Tuning a minibinder against a PaaI family thioesterase

The starting design is a 66-residue minibinder that lays two helices across the strands and neighboring loops of its target, a PaaI family thioesterase from Alphaproteobacteria. All structures and binding changes described here are computational predictions, not observations.

The target: MQAIDLIDDHRPEIRLAIERMPATRLLALKVLGLGEGVSLLEMAIRPEITFDGRNVQGGIVGTLADYAAVSAANTVMPAGWAASTTGIEVHNLEPACGVRLLAVGRSIRSGRGLSLGEARVYAQAEDGPVGDPTTHRLVAVAMATCRGFALEQRSRS

The starting binder: SNAKLELLEEILEVYKEKFKKFGFSKEEAREYLDELAEVFKKHVKGSGLSDEEAKELVDSIIEEID

Here is the predicted structure of the unmutated complex.
Amino acid sequence: MQAIDLIDDHRPEIRLAIERMPATRLLALKVLGLGEGVSLLEMAIRPEITFDGRNVQGGIVGTLADYAAVSAANTVMPAGWAASTTGIEVHNLEPACGVRLLAVGRSIRSGRGLSLGEARVYAQAEDGPVGDPTTHRLVAVAMATCRGFALEQRSRS
Amino acid sequence: SNAKLELLEEILEVYKEKFKKFGFSKEEAREYLDELAEVFKKHVKGSGLSDEEAKELVDSIIEEID
């Protein structure tokens, strides 16, 4: 069992920022764990995100991967700083089908300038406990380059 | 098959280029590349990747990192 099952949600501002995004609601994306340079996200496989009623469209798999990599990077940014993706490379390895996708994000290198995150996307075949996400079928890997920026107080204008 | 080996090689090249850009040492890079190769062997159906092939590929990528 990996530390993902033990991740404390010690960065509630990041989870909240994700949950407030209209895109997160559109995708029905859920944050299952977040902190210490790691993220675990979930997206139910629904016909609306598939290209044939069964297999998730590759760009949507990539969107989940981006969320995972960037949110993991944000958990280790210095206080008052955030990171946003400047580029992402996604490799789709297997058809993304089943009941849900699970994305594990990991910060590889962090800093105020450029930072590097990765994501691995797994497909859970049948309903049941998530368990260790890495025991499910790996369907994509991604690397994201992120740029840090300072979060402004409302008075800086 | 060879197609799966080629895919792993392509992915490892992406990691290599990022590691060079971010100033990773060979030791730091090996940790991630060995892990990725193991994940690939374990999870990608029909890969046919042997331990020896994985090690050789990772070693060749590592040699290109400062």
């Amino acid at each position: 069992m990996q530390a993902i099952d033990l991740i404390d949600d010690h960065r509630p501002e990041i989870r909240l920022a994700i949950e407030r995004m209209p895109a997160t609601r559109l995708l029905a994306l859920k944050v299952l764990g977040l902190g210490e340079g790691v993220s675990l996200l979930e997206m139910a496989i629904r016909p609306e995100i598939t290209f044939d009623g069964r297999n998730v469209q590759g760009g949507i798999v990539g969107t989940l991967a981006d969320y995972a990599a960037v949110s993991a990077a944000n958990t280790v940014m210095p206080a008052g700083w955030a990171a946003s993706t400047t580029g992402i490379e996604v490799h789709n390895l297997e058809p993304a089908c089943g009941v849900r996708l699970l994305a594990v994000g990991r910060s590889i290198r962090s800093g105020r300038g450029l930072s590097l995150g990765e994501a691995r996307v797994y497909a859970q075949a049948e309903d049941g406990p998530v368990g260790d996400p890495t025991t499910h079928r790996l369907v994509a890997v991604a690397m994201a380059t992120c740029r840090g920026f300072a979060l402004e107080q409302r008075s800086r204008s | 098959s060879n197609a799966k080996l080629e895919l792993l090689e392509e992915i490892l090249e992406v990691y290599k280029e990022k590691f060079k850009k971010f100033g990773f040492s060979k030791e730091e890079a090996r940790e991630y590349l060995d892990e990725l190769a193991e994940v690939f062997k374990k999870h990608v159906k029909g890969s046919g990747l042997s331990d020896e092939e994985a090690k050789e590929l990772v070693d060749s990528i590592i040699e290109e990192i400062d």

Along the binder's first helix, Leu7, Ile11, Tyr15, Lys18 and Phe22 cover a largely hydrophobic strip that includes the target's Leu93, Val141, Met143 and Leu116. The binder's Phe24 sits in the following loop, and its second helix brings Glu28 and Glu35 up to target arginines. Each round makes replacements in the best design so far, called the reference.

What are Lys18Asn, Phe24Tyr and Val44Asn predicted to do to binding? Likely diminish it greatly, so the starting design remains the reference. The binder's Lys18 lies against target Leu116 and Met143 and hydrogen bonds to Thr145, while Phe24 rests on target Ile108 and Arg109. Binder Val44 only grazes the surface. Asparagine is probably too short to do the lysine's job, though the variant has no reliable placement to confirm it.

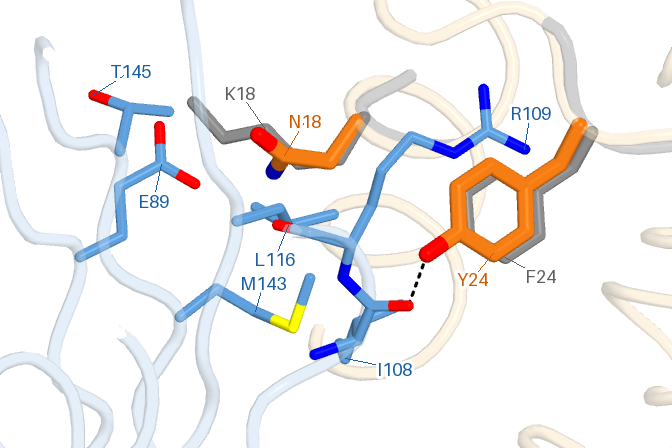
Lys18Asn and Phe24Tyr near target Ile108, Arg109, Leu116 and Thr145, with old side chains gray, new ones orange and target residues blue. Throughout, dashed lines are the polar contacts of just the one model drawn; only those that persist from model to model count as bonds in the text.

Do Leu7Asn, Phe24Ala and Phe40Tyr help or harm? They harm predicted binding and are dropped. The binder's Leu7 and Phe40 meet target Leu93 from separate helices, and both become more polar, while alanine removes the ring that covers target Ile108. Lost hydrophobic contact is a reasonable guess, but the new pose is uncertain.

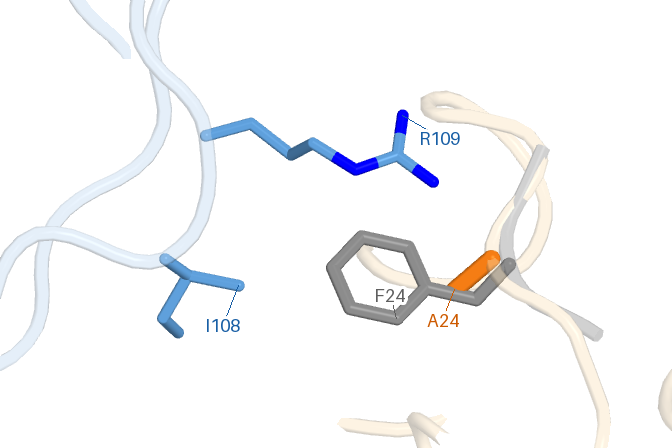
Phe24Ala beside target Ile108 and Arg109.

Would the binder bind better or worse after Lys4Asn, Phe22Met and Glu28Ser? Far worse, by prediction. In the reference, Lys4 forms a salt bridge with target Glu94, as Glu28 does with target Arg109, and Phe22 nestles among target Arg109, Leu114, Ser115 and Leu116. Neutral side chains cannot keep those charge pairs, and methionine lacks the flat ring. Any of these losses could matter.

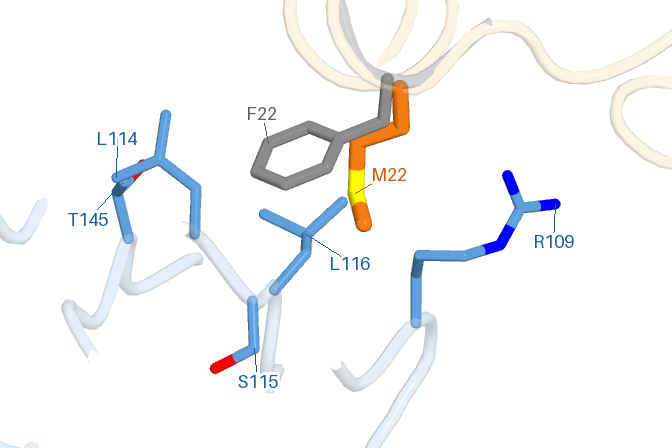
Phe22Met, overlaid on the reference pose, among target Arg109, Leu114, Ser115 and Leu116.

Is the variant with Phe24Trp, Tyr32Trp and Phe40Met predicted to be the better binder? No, it is predicted worse. The binder's Tyr32, on the second helix, leans on target Arg106 and shares target Ile108 with Phe24. Two tryptophans may crowd that spot, or methionine may suit target Leu93 less well. Without a dependable pose, the cause stays open.

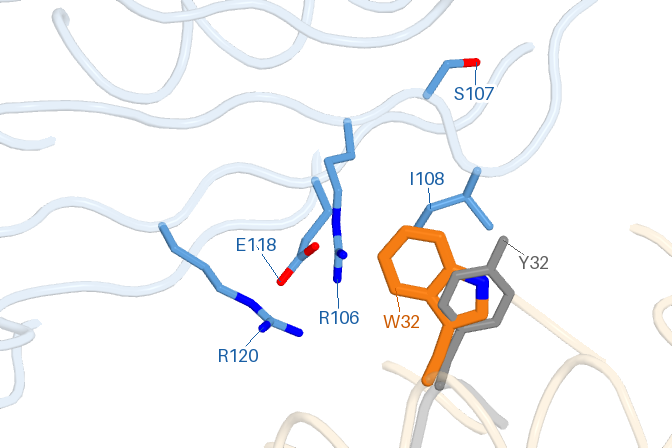
Tyr32Trp near target Arg106, Ser107 and Ile108.

Would one expect Lys18Asn with Phe22Tyr to bind less well than the reference? Yes, predicted binding is much weaker. Both original side chains touch target Leu116 from the first helix. Shortening one and adding a hydroxyl to the other could spoil that shared patch, since a buried hydroxyl needs a partner, but the new contacts cannot be assigned.

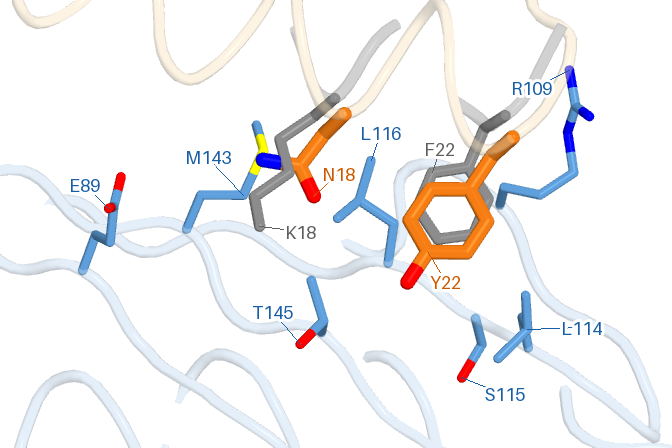
Phe22Tyr and Lys18Asn around target Leu114, Leu116, Met143 and Thr145.

Should Tyr32Arg with Lys45Ala be considered a gain in binding? Yes, a gain is predicted, and this variant becomes the reference. The binder's Arg32 still touches target Ile108, though it puts a positive charge near target Arg106. In the loop after the second helix, Lys45 only brushes target Glu94, and Ala45 makes no lasting contact. The binder's Phe19 also slips off target Leu116. These contacts do not explain the gain, and neither replacement can claim it alone.

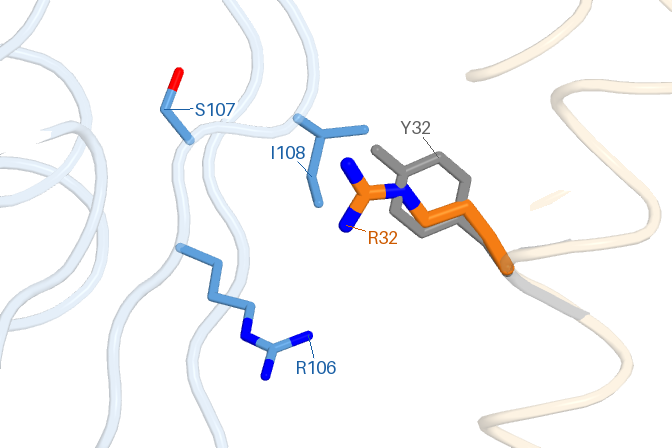
Tyr32Arg beside target Arg106, Ser107 and Ile108.

What are Val14Ile, Phe22Ser and Glu35Met expected to do to binding? Likely weaken it sharply, leaving no trustworthy pose. Serine is too small to fill the space of the binder's Phe22, and methionine cannot keep Glu35's salt bridges to target Arg106 and Arg120. Either seems costlier than slightly enlarging Val14, which rests on target Glu89.

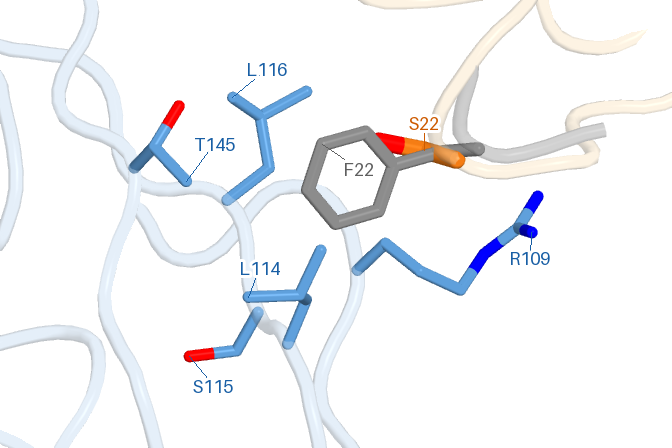
Phe22Ser, overlaid on the reference pose, near target Arg109, Leu114 and Leu116.

Do Ile11Val and Phe19Tyr help or harm? They harm predicted binding badly. The binder's Ile11 sits on target His91 and Val141, and valine trims it by a methyl group. Phe19 now hardly reaches target Ile108, so the old contacts offer little explanation, and no clear new pose emerges. Perhaps the added hydroxyl disturbs the binder's own packing.

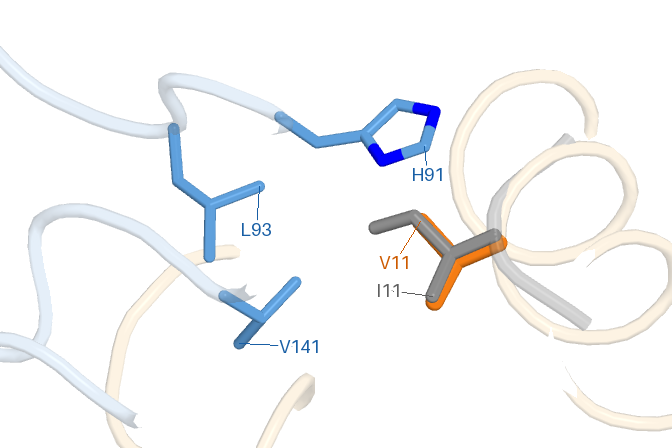
Ile11Val, overlaid on the reference pose, with target His91, Leu93 and Val141.

Would binding be better or worse after Tyr15Trp and Phe24Tyr? Much worse, the prediction says. The binder's Tyr15 hydrogen bonds to target Glu118, whereas Trp15 lies on target Val141, Ala142 and Met143 without that bond. Tyr24 gains a hydrogen bond to the backbone of target Ile108, and packing grows elsewhere, but Lys18 loses its bond to target Thr145 and Glu28 its salt bridge to target Arg109. The added contact apparently cannot repay the lost polar pairings.

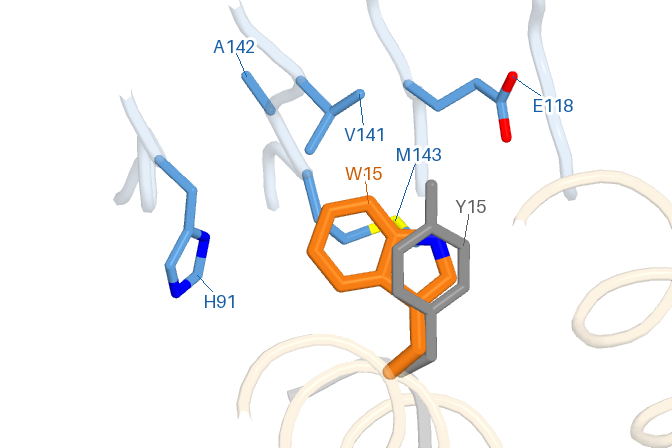
Tyr15Trp among target Glu118, Val141, Ala142 and Met143.

Is the variant with Leu7Gln, Tyr15Met and Phe24Gln predicted to bind better? No, far worse, and it cannot be placed with confidence. Methionine has no hydroxyl to offer target Glu118, and Gln24 brings a polar amide to a position that covers target Ile108 and Leu116. Both are plausible costs, inseparable here from the change at binder position 7.

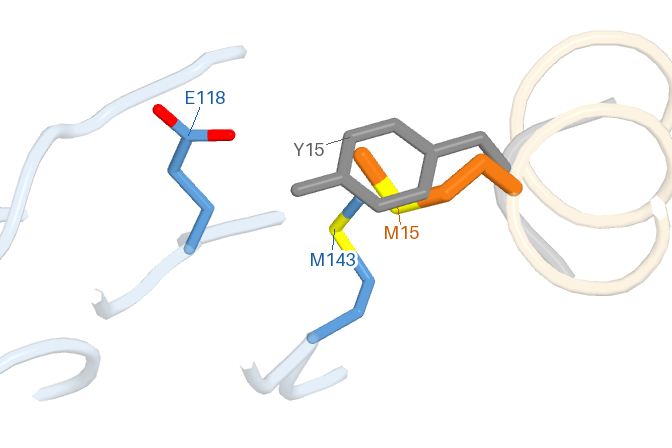
Tyr15Met beside target Glu118 and Met143.

Are Tyr15Leu, Phe22Ile and Val39Leu expected to weaken binding? Yes, the predicted loss is large. The binder's Val39 merely skims target Arg120 and Leu138, so suspicion falls on the two lost rings. Although the new pose is unresolved, hydrophobicity alone may not replace the tyrosine's hydrogen bond or the phenylalanine's shape.

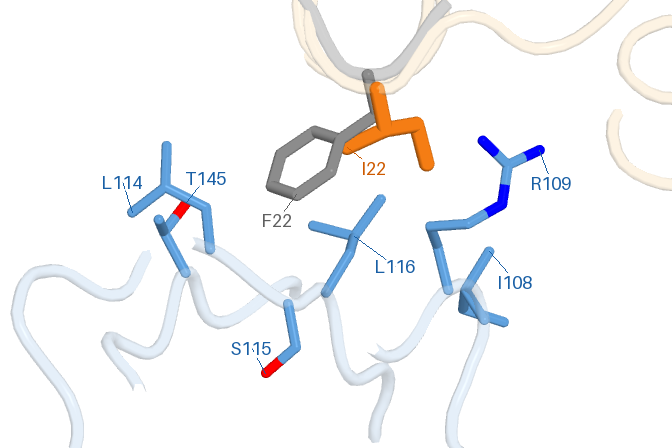
Phe22Ile, overlaid on the reference pose, near target Arg109, Leu114 and Leu116.

Should Leu7Gln with Ile11Val count as a gain? No, predicted binding is about the same, and the reference stays. The binder's Gln7 lies on target Leu93 as leucine does, and Val11 keeps contact with target His91 and Val141. Both positions seem to allow some latitude, which points to Phe19Tyr as the likelier problem in its earlier pairing with Ile11Val.

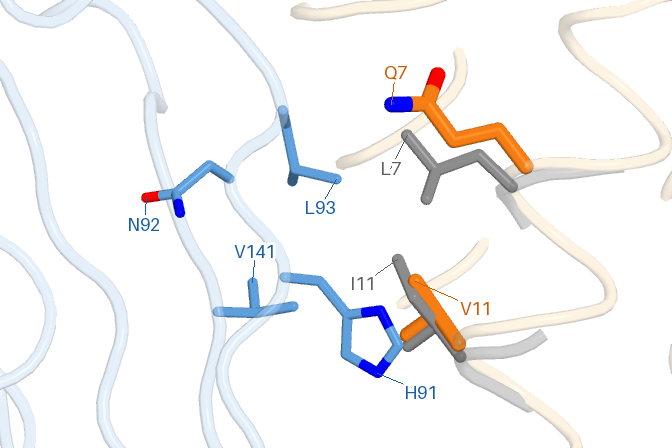
Ile11Val and Leu7Gln against target His91, Leu93 and Val141.

What are Phe22Tyr and Phe24Leu predicted to do to binding? Likely reduce it severely. Both of the binder's rings touch target Arg109 and Leu116 where the first helix gives way to the loop, and the variant finds no convincing position. Tyrosine at 22 has now featured in two large losses, suggesting its hydroxyl fits poorly, though neither round isolates it.

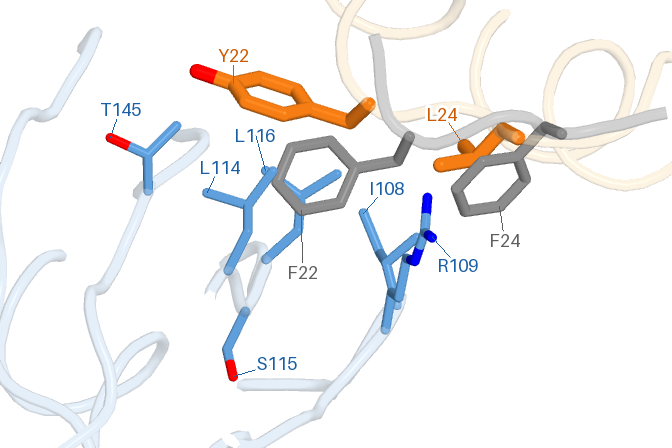
Phe22Tyr and Phe24Leu around target Ile108, Arg109, Leu114 and Leu116.

Do Lys4Leu and Phe19Tyr help or harm? They do great harm to modelled binding, and the pose becomes uncertain. Leucine cannot form the salt bridge that ties the start of the binder's first helix to target Glu94. Since Phe19Tyr is already suspect, however, this round cannot tell us what that bridge is worth.

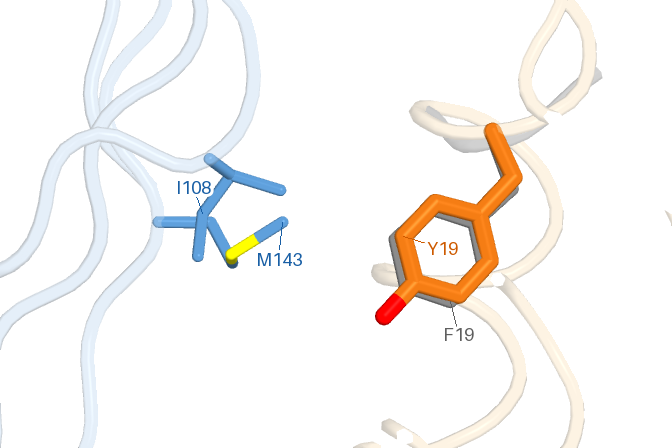
Phe19Tyr, overlaid on the reference pose, with target Ile108 and Met143.

Would the binder do better or worse with Ile11Thr and Leu36Ile? Far worse, as computed. The binder's Thr11 keeps target Val141 but loses His91, while position 36 stays in marginal contact with target Arg120 and Val141. Threonine is about the size of the tolerated valine, so polarity may be the trouble. Isoleucine, branched close to the backbone, could also unsettle the second helix.

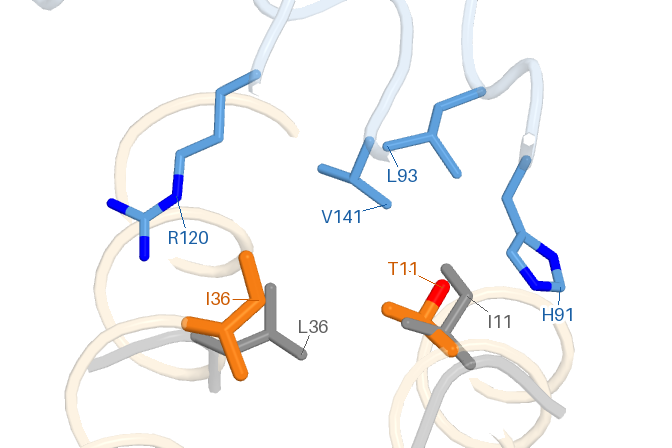
Ile11Thr and Leu36Ile near target His91, Arg120 and Val141.

Is the variant with Val14Gln and Val39Lys predicted to be the better binder? No, it is predicted much worse. The binder's Gln14 keeps valine's contact with target Glu89 and adds a hydrogen bond to His91, while Lys39 remains at the fringe, near target Arg120. Charge repulsion there is conceivable, but the contacts do not account for so large a loss.

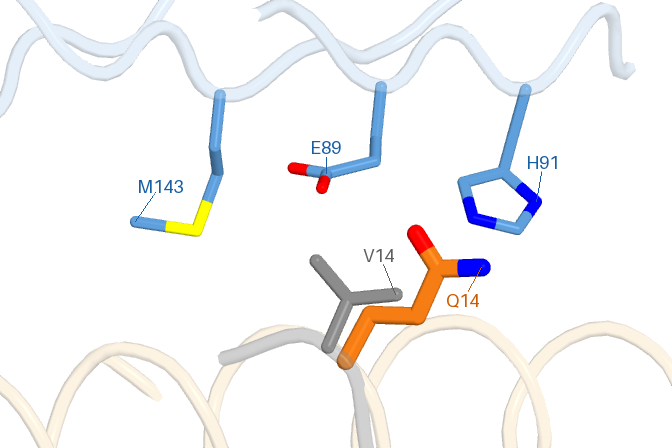
Val14Gln beside target Glu89, His91 and Met143.

Would one expect Lys18Val, Phe22Asn and Val39Asp to weaken binding? Yes, computed binding is far weaker, with no settled pose. In this reference, Lys18 pairs with target Glu89, bonds to Thr145 and lies across Leu116 and Met143. Valine has neither its reach nor its charge, and asparagine is probably a poor substitute for the ring of the binder's Phe22. The aspartate's share is unknown.

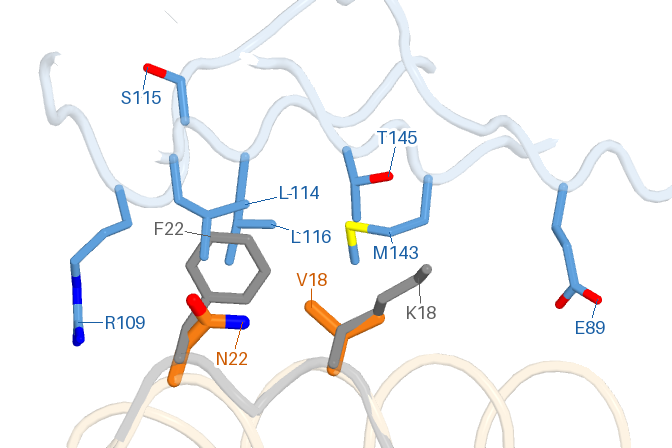
Phe22Asn and Lys18Val among target Glu89, Arg109, Leu116 and Met143.

Should Leu7Gln, Phe24Ile and His43Arg be considered a gain? Yes, a large gain is predicted, and all three enter the reference. On the binder's second helix, His43 simply touches target Leu138. Arg43 rests on target Thr135, hydrogen bonds to the backbone of Thr134 and Thr135, and makes a main-chain bond with Leu138. Arginine's length and hydrogen bond donors suit exposed backbone carbonyls, making it a plausible contributor, though it is not tested alone.

Meanwhile, the binder's Ile24 stays on target Ile108 and Arg109 but leaves Leu116, and Gln7 stays on target Leu93. Binder Lys4 and Ile11 gain contacts with that same leucine and Tyr15 reaches target Val141, although Phe22 gives up its backbone hydrogen bond to target Arg109.

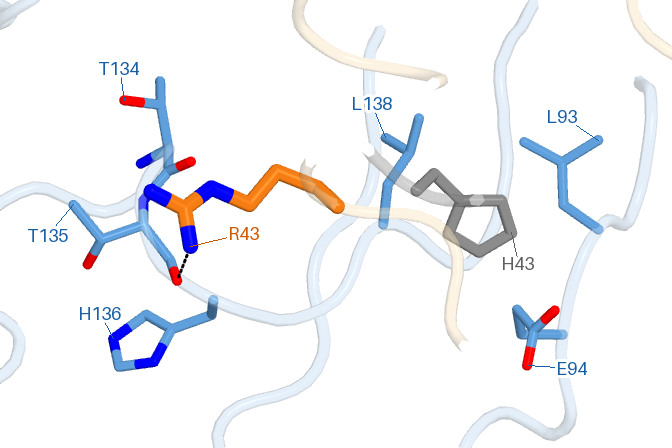
His43Arg near target Thr134, Thr135, His136 and Leu138.

What are Tyr15Glu and Lys18Arg expected to do to binding? Likely diminish it greatly, so neither is kept. Glutamate removes the ring lying on target Val141 and Met143 and puts a negative charge where tyrosine bonds to target Glu118. Repulsion is a natural inference, though the pose is unreliable and arginine may also fit target Leu116 and Met143 less well than lysine.

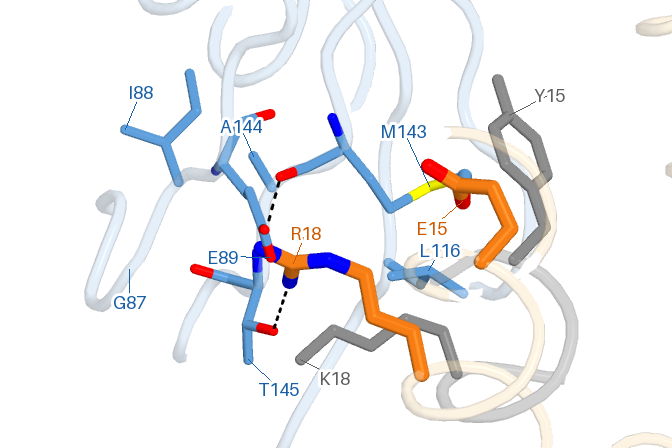
Lys18Arg and Tyr15Glu near target Glu89, Leu116, Met143 and Thr145.

The best design overall carries Leu7Gln, Phe24Ile, Tyr32Arg, His43Arg and Lys45Ala. It has a confidently modelled interface and is predicted to bind far better than the start.

Its sequence: SNAKLEQLEEILEVYKEKFKKFGISKEEARERLDELAEVFKKRVAGSGLSDEEAKELVDSIIEEID

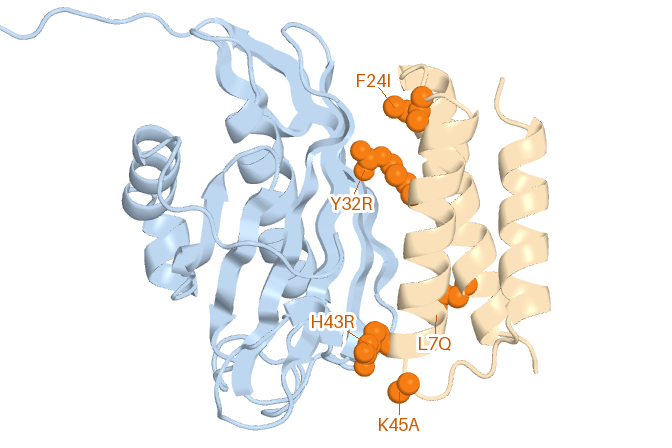
The final complex, with the target pale blue, the binder pale orange and side chains that differ from the start as orange spheres.

For this target, the predictions favor a first helix that keeps Tyr15 bonded to target Glu118, the long Lys18 across target Leu116 and Met143, and Phe22 against target Leu114 and Leu116. Every round that alters one of these fares far worse, though always with other replacements present. They also favor phenylalanine at binder position 19 and a nonpolar isoleucine or valine at 11, while position 7 accepts glutamine.

Around that core, the favored binder has isoleucine at 24 and arginine at 32 on target Ile108, and arginine at 43 reaching the target's backbone at Thr134 and Thr135. It keeps salt bridges from Lys4, Glu28 and Glu35 to target Glu94, Arg109 and Arg120, respectively. The predictions argue against adding hydroxyls at binder positions 11, 19 or 22, facing target Glu118 with an acid, and trading established polar pairings for extra bulk.